Researcher: The target is a MIP18 family-like domain-containing protein from Chloroflexota, possibly just one domain of it.

Target sequence: MSLEATLREQILLRLVQVIDPETGVDVLRMQLVEDLEVDEATGTVSYRFRPSSPLCPLALSLATDIKHAIAGIPGVHQQHITVTNYVRAEDLTQIINQDEA

Starting nanobody, 124 residues: DVQLVESGGGLVQPGGSLRLSCAYSGSISSKSLMDWYRQAPGKERELVAGILMRGKDSADSTNYADSVKGRFTISRDSAKNTVYLQMNSLKPEDTAVYYCNALQSIRGRLEQYWGQGTQVTVSS

A model of the two together, with the target as the first chain:
Amino acid sequence: MSLEATLREQILLRLVQVIDPETGVDVLRMQLVEDLEVDEATGTVSYRFRPSSPLCPLALSLATDIKHAIAGIPGVHQQHITVTNYVRAEDLTQIINQDEA
Amino acid sequence: DVQLVESGGGLVQPGGSLRLSCAYSGSISSKSLMDWYRQAPGKERELVAGILMRGKDSADSTNYADSVKGRFTISRDSAKNTVYLQMNSLKPEDTAVYYCNALQSIRGRLEQYWGQGTQVTVSS
């Protein structure tokens, strides 16, 4: 256990545990999370979610799992997520951010 | 609890039409994403059509897979808590189990639900 891990480091540790069930590879190695930015003082986390293909059948489930993994970290208070490379990018972006301040 | 129940599947000849219904119960928000997927034997589940419901005073957003554009139409009737998939000019390659899916946010937590599926068979 690291008592000195930054919020960014904690996020990365959680994301390596989120596995794409089609590949068996974590979402970071798959490069599904891009441009991760963390404001440690406010607990605001921003990133791009980029499915590996525009028709990814797991896009909704993976976006959900990523958001929940980050939300479970003490000190994270809100997330701002942009979906790219997906046929439903605009619609998914709207839903996934609906209740964020 | 939330339930999604598909109906309207069946056997139809090529060139025919069917309308699938996805009735939803529970606390599905009037601002949610509702999709139809299909899965043919031995194939992966694929997106067919989706609708983003934006409440009563805003236009919905719809998307279609290229293979069904111009033949299928997704719509909703919020008074009946139902999303429809109108399928025209059906082809044998449309044969599949069709599934309804919903995604919504409740106080920042995403919830996804699946229906049980309804069989569509296009055969002469």
């Amino acid at each position: 256990m690291s008592l000195e891990a930054t919020l960014r480091e904690q996020i990365l540790l959680r994301l390596v545990q989120v596995i794409d069930p089609e590949t068996g590879v974590d979402v970071l190695r798959m490069q599904l999370v891009e441009d991760l930015e963390v404001d440690e003082a406010t607990g605001t986390v921003s990133y791009r979610f980029r499915p590996s293909s525009p028709l990814c059948p797991l896009a909704l489930s993976l976006a959900t799992d990523i958001k929940h993994a980050i939300a479970g970290i003490p000190g994270v208070h809100q997330q701002h997520i942009t979906v790219t490379n997906y046929v439903r990018a605009e619609d998914l972006t709207q839903i996934i951010n609906q209740d964020e301040a | 609890d939330v339930q999604l129940v598909e109906s309207g599947g069946g056997l139809v000849q090529p060139g025919g039409s069917l309308r699938l219904s996805c009735a939803y119960s529970g606390s599905i928000s009037s601002k949610s994403l509702m999709d139809w997927y299909r899965q043919a034997p031995g194939k992966e589940r694929e997106l067919v059509a989706g609708i983003l419901m934006r409440g009563k005073d805003s236009a919905d957003s719809t998307n279609y897979a290229d293979s069904v554009k111009g033949r299928f139409t997704i719509s909703r009737d919020s008074a009946k808590n139902t999303v429809y998939l109108q399928m025209n000019s059906l082809k044998p390659e449309d044969t599949a189990v069709y599934y309804c899916n919903a995604l919504q946010s409740i106080r920042g937590r995403l919830e996804q639900y699946w229906g049980q599926g309804t069989q569509v068979t296009v055969s002469s």

How does it sit?

Modeller: Every structure and binding effect here is a computed prediction rather than a measurement, and numbering runs sequentially along each chain. The binder's Leu33 in CDR1 and Leu52 in CDR2 rest against target Asp91 and Ile95, while its Asp35 forms a salt bridge with target Arg88. CDR3 lies across the helices bearing target Thr64, His68 and Ile96.

Researcher: Trial 1 combines R54W in CDR2 with I106S, R107W and G108Y in CDR3. Arg54 grazes target Asp91 and Gln94, Ile106 grazes target Asp99, and the backbones of Arg107 and Gly108 hydrogen-bond to Asp99, the latter also to target Lys67. What is the expected outcome?

Modeller: Probably much diminished binding, with no reliable pose. Aromatic bulk may disturb the loops, but no substitution is isolated.

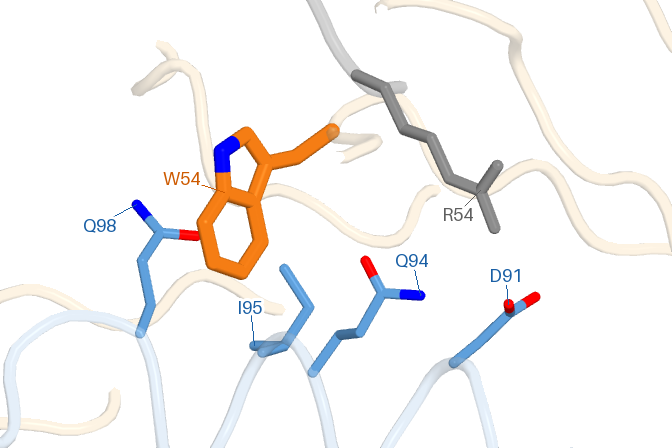
R54W overlaid on the parent pose near Asp91 and Gln94, with the old side chain gray, the new one orange and target residues blue. Throughout, dashed lines are the polar contacts of just the one model drawn; the discussion ignores those that don't recur across predictions.

Researcher: Trial 2 is L110V. This CDR3 leucine nestles against target Thr64, Lys67, Ile95 and Ile96, its backbone bonding to target His68. Is the variant likely to be stickier?

Modeller: No, likely far less sticky, and its placement is uncertain. Valine is shorter and branches beside the backbone, so it may not fill the same space.

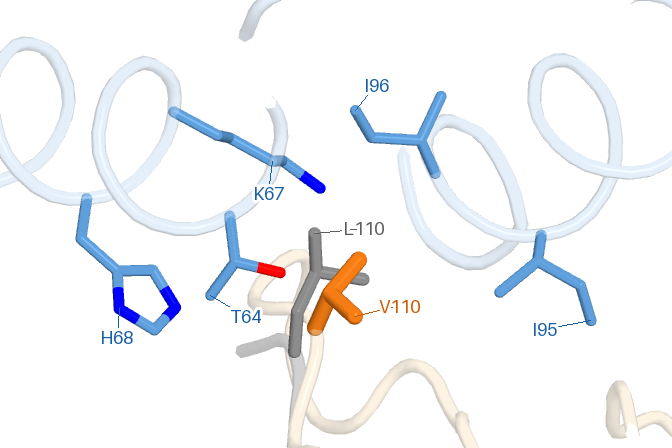
L110V overlaid on the parent pose near target Thr64, Lys67 and Ile96.

Researcher: Trial 3 makes L33W, L52Y, R54S and G108P. Both leucines touch target Asp91 and Ile95, Arg54 is peripheral, and Gly108 bonds through its backbone. How does it fare against the parent sequence?

Modeller: Far worse in prediction, without a dependable pose. Crowding or proline's rigidity could each be responsible.

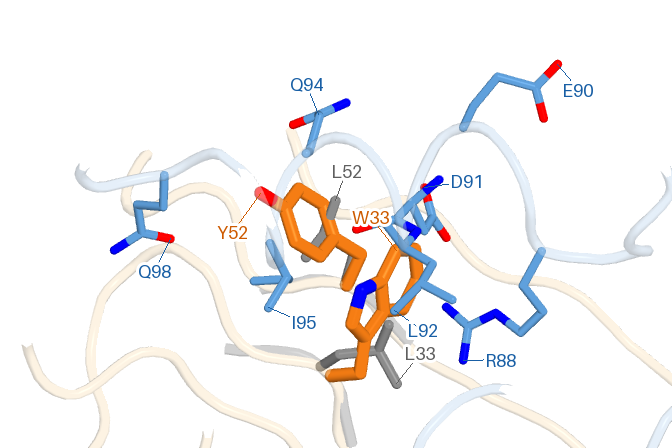
L33W and L52Y overlaid on the parent pose near target Asp91 and Ile95.

Researcher: Trial 4 makes G50D, L103Q, S105I and I106L. Gly50 in CDR2 skims target Arg88. In CDR3, Leu103 meets target Leu60 and Ile95, Ser105 hydrogen-bonds to target Asp99, and Ile106 brushes it. Does the grip weaken or strengthen?

Modeller: It is predicted to weaken greatly, leaving no trustworthy pose. Putting polar glutamine against hydrophobic partners is one possible cause among several.

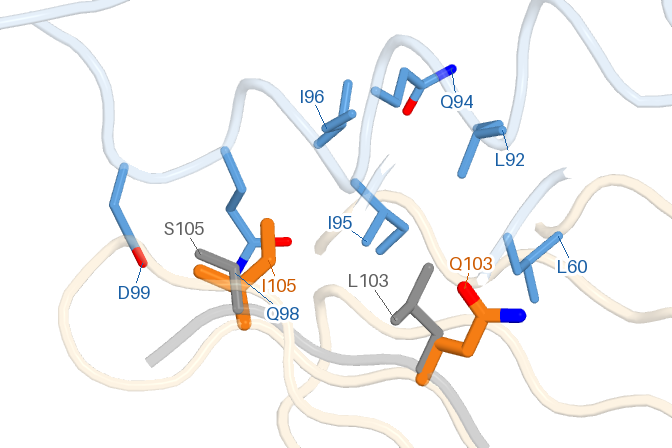
S105I and L103Q overlaid on the parent pose near target Leu60, Ile95 and Asp99.

Researcher: Trial 5 is L33F, where leucine touches target Arg88, Asp91 and Ile95. Claim: it binds better than the parent sequence. Agree?

Modeller: Disagree; predicted binding is far worse and the pose unsettled. The site seems too tight for a rigid ring.

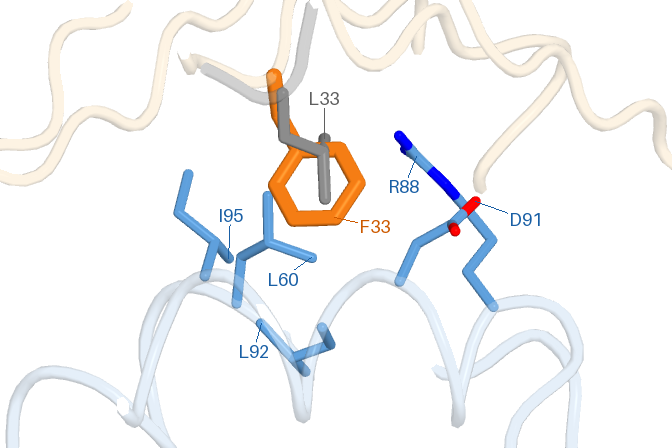
L33F beside target Arg88, Asp91 and Ile95.

Researcher: Trial 6 makes L33Y, R54Y, I106V and L110G, changing both leucines that flank target Ile95 and two marginal residues. Is that deleterious?

Modeller: Yes, severely so in the model, which finds no convincing pose. A ring at 33 and the missing side chain at 110 are plausible causes, given the single substitutions there.

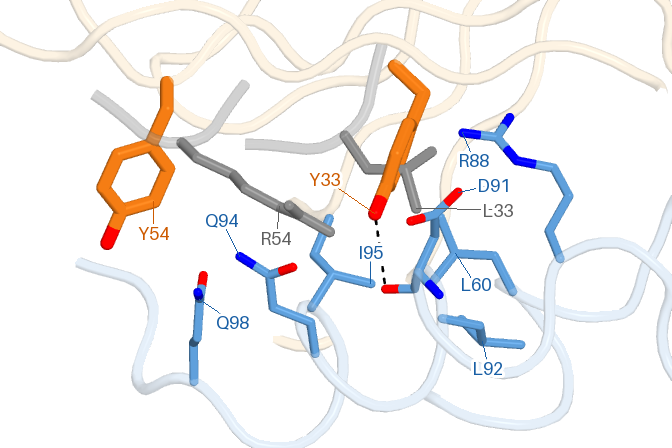
L33Y and R54Y near target Asp91, Gln94 and Ile95.

Researcher: Trial 7 pairs S58I with S105N. Ser58 in CDR2 has no lasting contact, while Ser105 touches target Gln98 and bonds to Asp99. What should we expect?

Modeller: Probably improved binding, and this becomes the parent sequence. Asn105 hydrogen-bonds to the backbone of target Ile95 and Gln98, while Ile58 stays clear. In the framework, Tyr37 gains a bond to target Tyr86 and Leu47 a backbone bond to target Leu55, though Leu103 leaves Ile95. The binder may be seated better overall, but neither substitution can claim the credit.

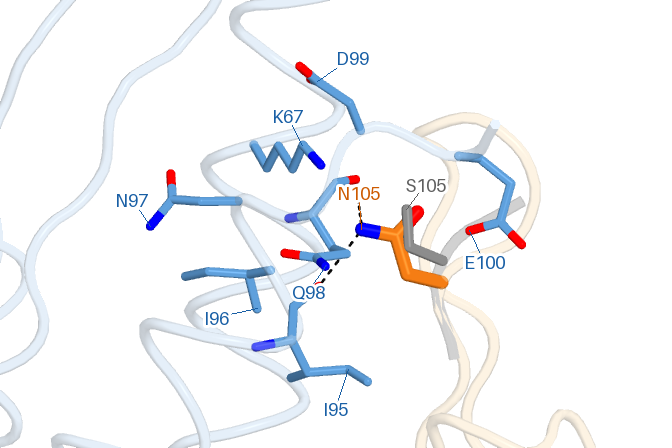
S105N near target Ile95, Gln98 and Asp99.

Researcher: Trial 8 is L33M. The leucine now touches target Arg88, Asp91, Leu92 and Ile95. Is methionine likely to be stickier?

Modeller: Yes, likely stickier, and it is carried forward. Met33 keeps those partners and reaches target Leu60, perhaps because a slim, flexible chain extends where a ring cannot.

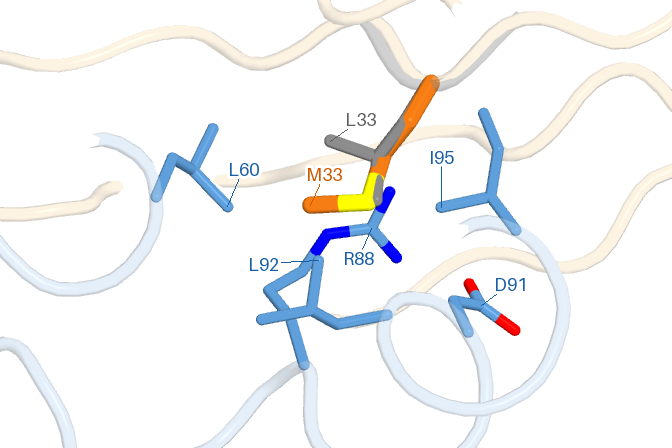
L33M among target Leu60, Leu92 and Ile95.

Researcher: Trial 9 makes S32A, L52F, M53R and E111Y. Ser32 grazes target Ile95, Leu52 touches target Asp91 and Gln94, and Met53 and Glu111 have no persistent partners. How does it fare?

Modeller: Better in prediction, so all four join the parent sequence. Phe52 also reaches Ile95, while the other new residues make no stable contact. The binder's Arg54 gains a salt bridge to target Glu90 and a backbone bond to Gln94, and its Arg109 bonds to target His68. Broader coverage of the helix may help, though Phe52 is not isolated.

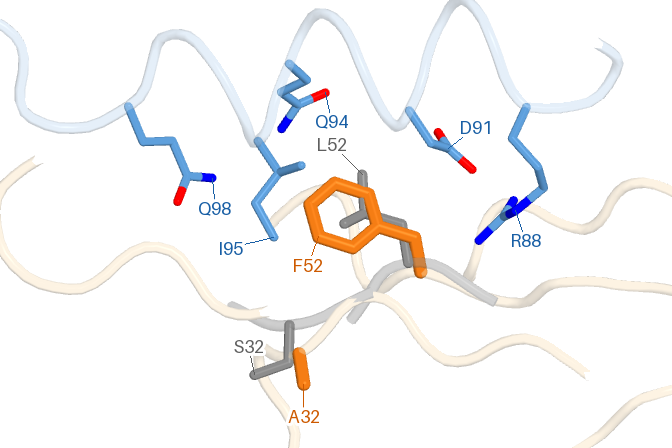
L52F and S32A near target Asp91, Gln94 and Ile95.

Researcher: Trial 10 makes F52S, N105D, G108S and L110M. Phe52 covers target Ile95, Asn105 bonds to target backbone, Gly108 bonds to target Lys67, and Leu110 meets target Thr64 and Ile96. Weaker or stronger?

Modeller: Much weaker, by prediction, with no credible pose. Losing the ring could matter, as could aspartate's inability to donate hydrogen bonds from its side chain.

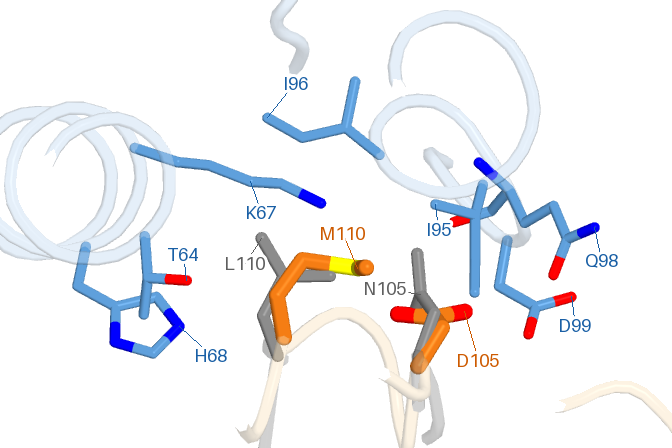
L110M and N105D overlaid on the parent pose near target Thr64, Ile96 and Gln98.

Researcher: Trial 11 is G50S, at the glycine skimming target Arg88. Claim: it beats the parent sequence. Agree?

Modeller: Disagree; it is expected to bind far worse. Ser50 presses against Arg88, and despite some CDR3 gains, Met33, Tyr37 and Arg45 lose contacts with target Leu60, Tyr86 and Pro57, respectively. Even a small side chain here may nudge the binder out of place.

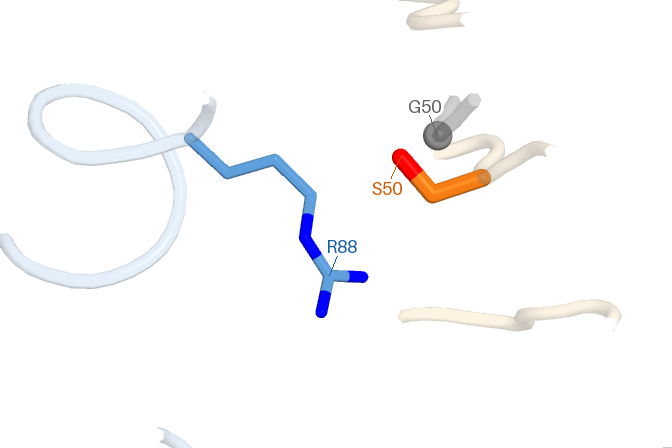
G50S beside target Arg88.

Researcher: Trial 12 pairs G50P, at that same glycine, with L110W, at the leucine against target Thr64, Lys67 and Ile96. Is it deleterious?

Modeller: Yes, heavily in prediction, and the pose is unresolved. Either substitution could crowd its site.

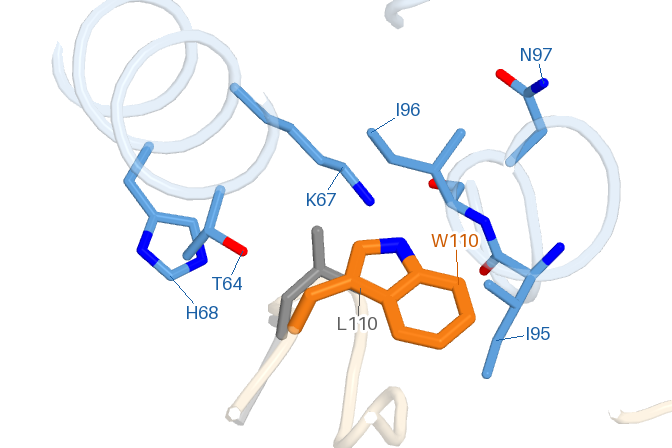
L110W overlaid on the parent pose near target Thr64, Lys67 and Ile96.

Researcher: Trial 13 pairs F52Q with L110N, replacing the ring on target Asp91, Gln94 and Ile95 and the leucine against target Ile96. What is expected?

Modeller: Probably much diminished binding. Gln52 retains only Asp91, while Asn110 hydrogen-bonds to target Lys67 and the Ile95 backbone. These bonds apparently cannot repay the lost hydrophobic contact.

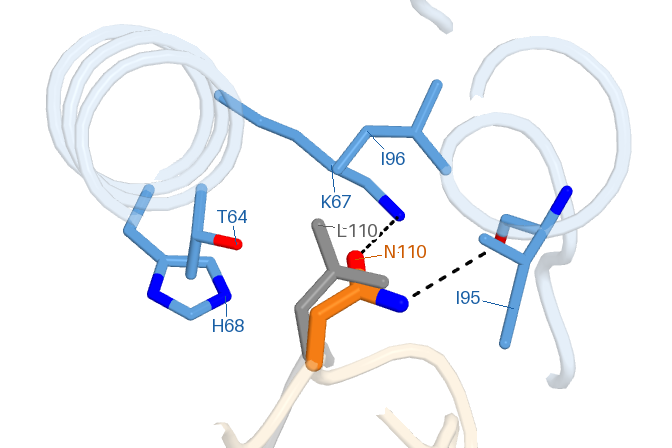
L110N near target Lys67, Ile95 and Ile96.

Researcher: Trial 14 makes L103V, Q104G, N105L and L110I in CDR3. Leu103 touches target Leu60, Gln104 brushes target Ile95, Asn105 bonds to target backbone, and Leu110 meets target Ile96. Likely stickier?

Modeller: No, likely far less sticky. The pose shifts: Ile110 moves toward target Leu60 and Ser61, Val103 makes only glancing contacts, and Leu105 lacks the hydrogen bonds. Shape seems to matter as well as hydrophobicity, though the causes are mixed.

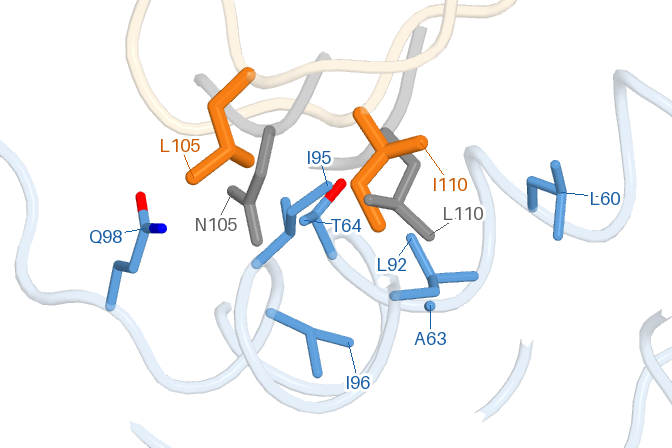
L110I and N105L near target Leu60, Thr64 and Ile95, with the old binder overlaid on the new pose.

Researcher: Trial 15 is N105S, reverting the asparagine bonded to the backbone of target Ile95 and Gln98. How does it fare?

Modeller: About equally in prediction, so Asn105 stays. Serine only brushes those residues, suggesting the bonds are dispensable in this background.

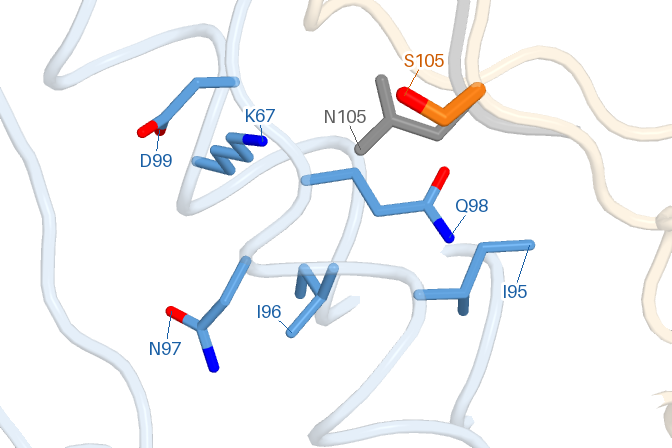
N105S near target Ile95 and Gln98.

Researcher: Trial 16 is M33L, reverting the methionine that spans target Leu60, Leu92 and Ile95. Does the grip weaken or strengthen?

Modeller: Neither; the modelled grip is essentially unchanged, and Met33 stays. Leucine loses only Leu60 among its partners, so methionine's earlier advantage may depend on the surrounding sequence.

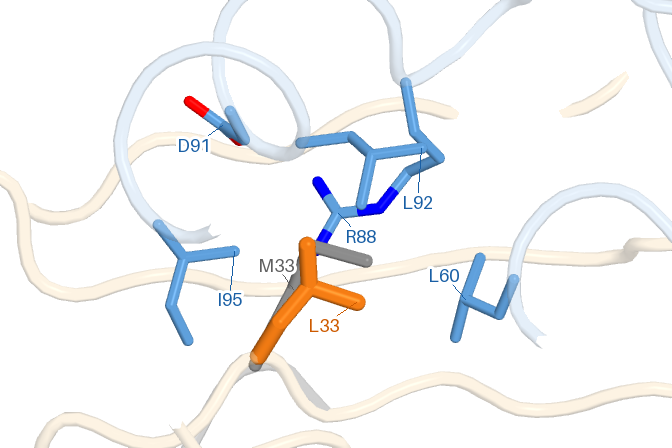
M33L among target Leu60, Leu92 and Ile95.

Researcher: Trial 17 makes D35T, R107K, G108P and L110F. The binder's Asp35 pairs with target Arg88, Arg107 is now unengaged, and Gly108 and Leu110 contact target Lys67. Claim: it binds better. Agree?

Modeller: Disagree; predicted binding is far worse. The binder lands elsewhere, with Phe110 against target Arg8, Leu12 and Leu36, and Lys107 paired with target Glu37. Removing the salt bridge while reshaping CDR3 may undo the original fit.

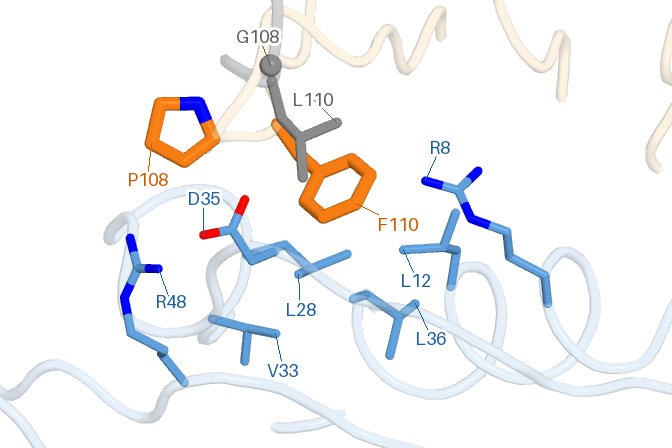
L110F and G108P near target Arg8, Leu12 and Asp35, with the old binder overlaid on the new pose.

Researcher: Trial 18 is R54N. The arginine forms a salt bridge with target Glu90 and a backbone bond to target Gln94. Is that deleterious?

Modeller: No, it is predicted to be neutral, and Arg54 stays. Asn54 bonds to Gln94 without the salt bridge, which therefore seems to add little.

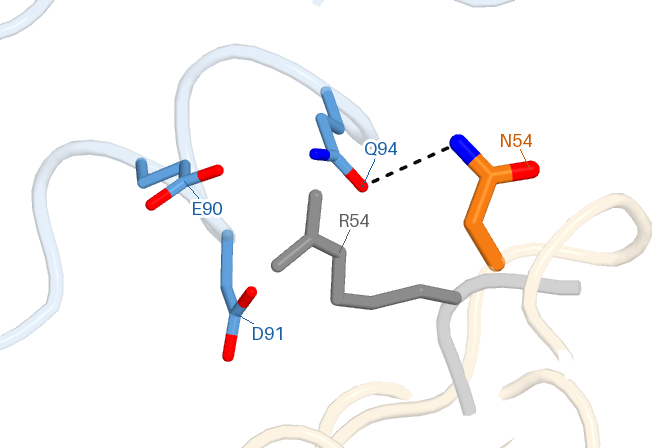
R54N near target Glu90 and Gln94.

Researcher: Which design is best overall?

Modeller: The one from trial 9, carrying S32A, L33M, L52F, M53R, S58I, S105N and E111Y. It is predicted to bind far better than the start, with a confidently modelled interface.

Final sequence: DVQLVESGGGLVQPGGSLRLSCAYSGSISSKAMMDWYRQAPGKERELVAGIFRRGKDIADSTNYADSVKGRFTISRDSAKNTVYLQMNSLKPEDTAVYYCNALQNIRGRLYQYWGQGTQVTVSS

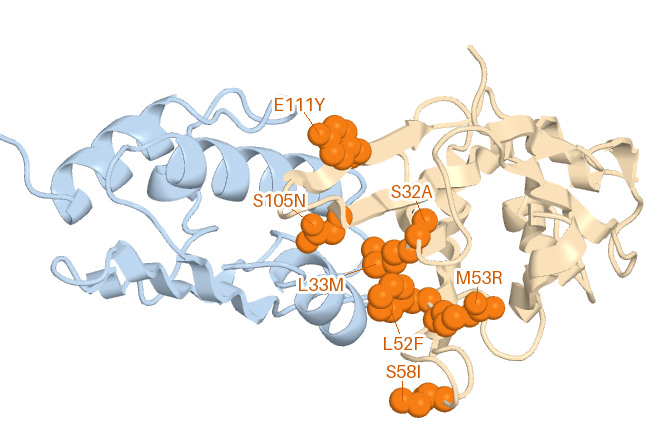
The final complex, with the target pale blue, the binder pale orange and side chains differing from the start as orange spheres.

Researcher: What does this target want from a binder?

Modeller: The predictions favor hydrophobic side chains of particular shapes: methionine or leucine at 33 against target Leu92 and Ile95, phenylalanine at 52 over target Gln94 and Ile95, and leucine at 110 against target Thr64, Lys67 and Ile96. They also favor glycine at 50, leaving room beside target Arg88.

The best design keeps Asp35 paired with Arg88, Leu103 against target Leu60 and Gly108 bonded to Lys67, with framework Tyr37 and Leu47 engaging target Tyr86 and Leu55, though none of these is tested alone. Positions 54 and 105 tolerate the polar alternatives tried singly.

The predictions argue against rings at 33, side chains at 50 and replacing Leu110, and new contacts alone do not ensure better predicted binding.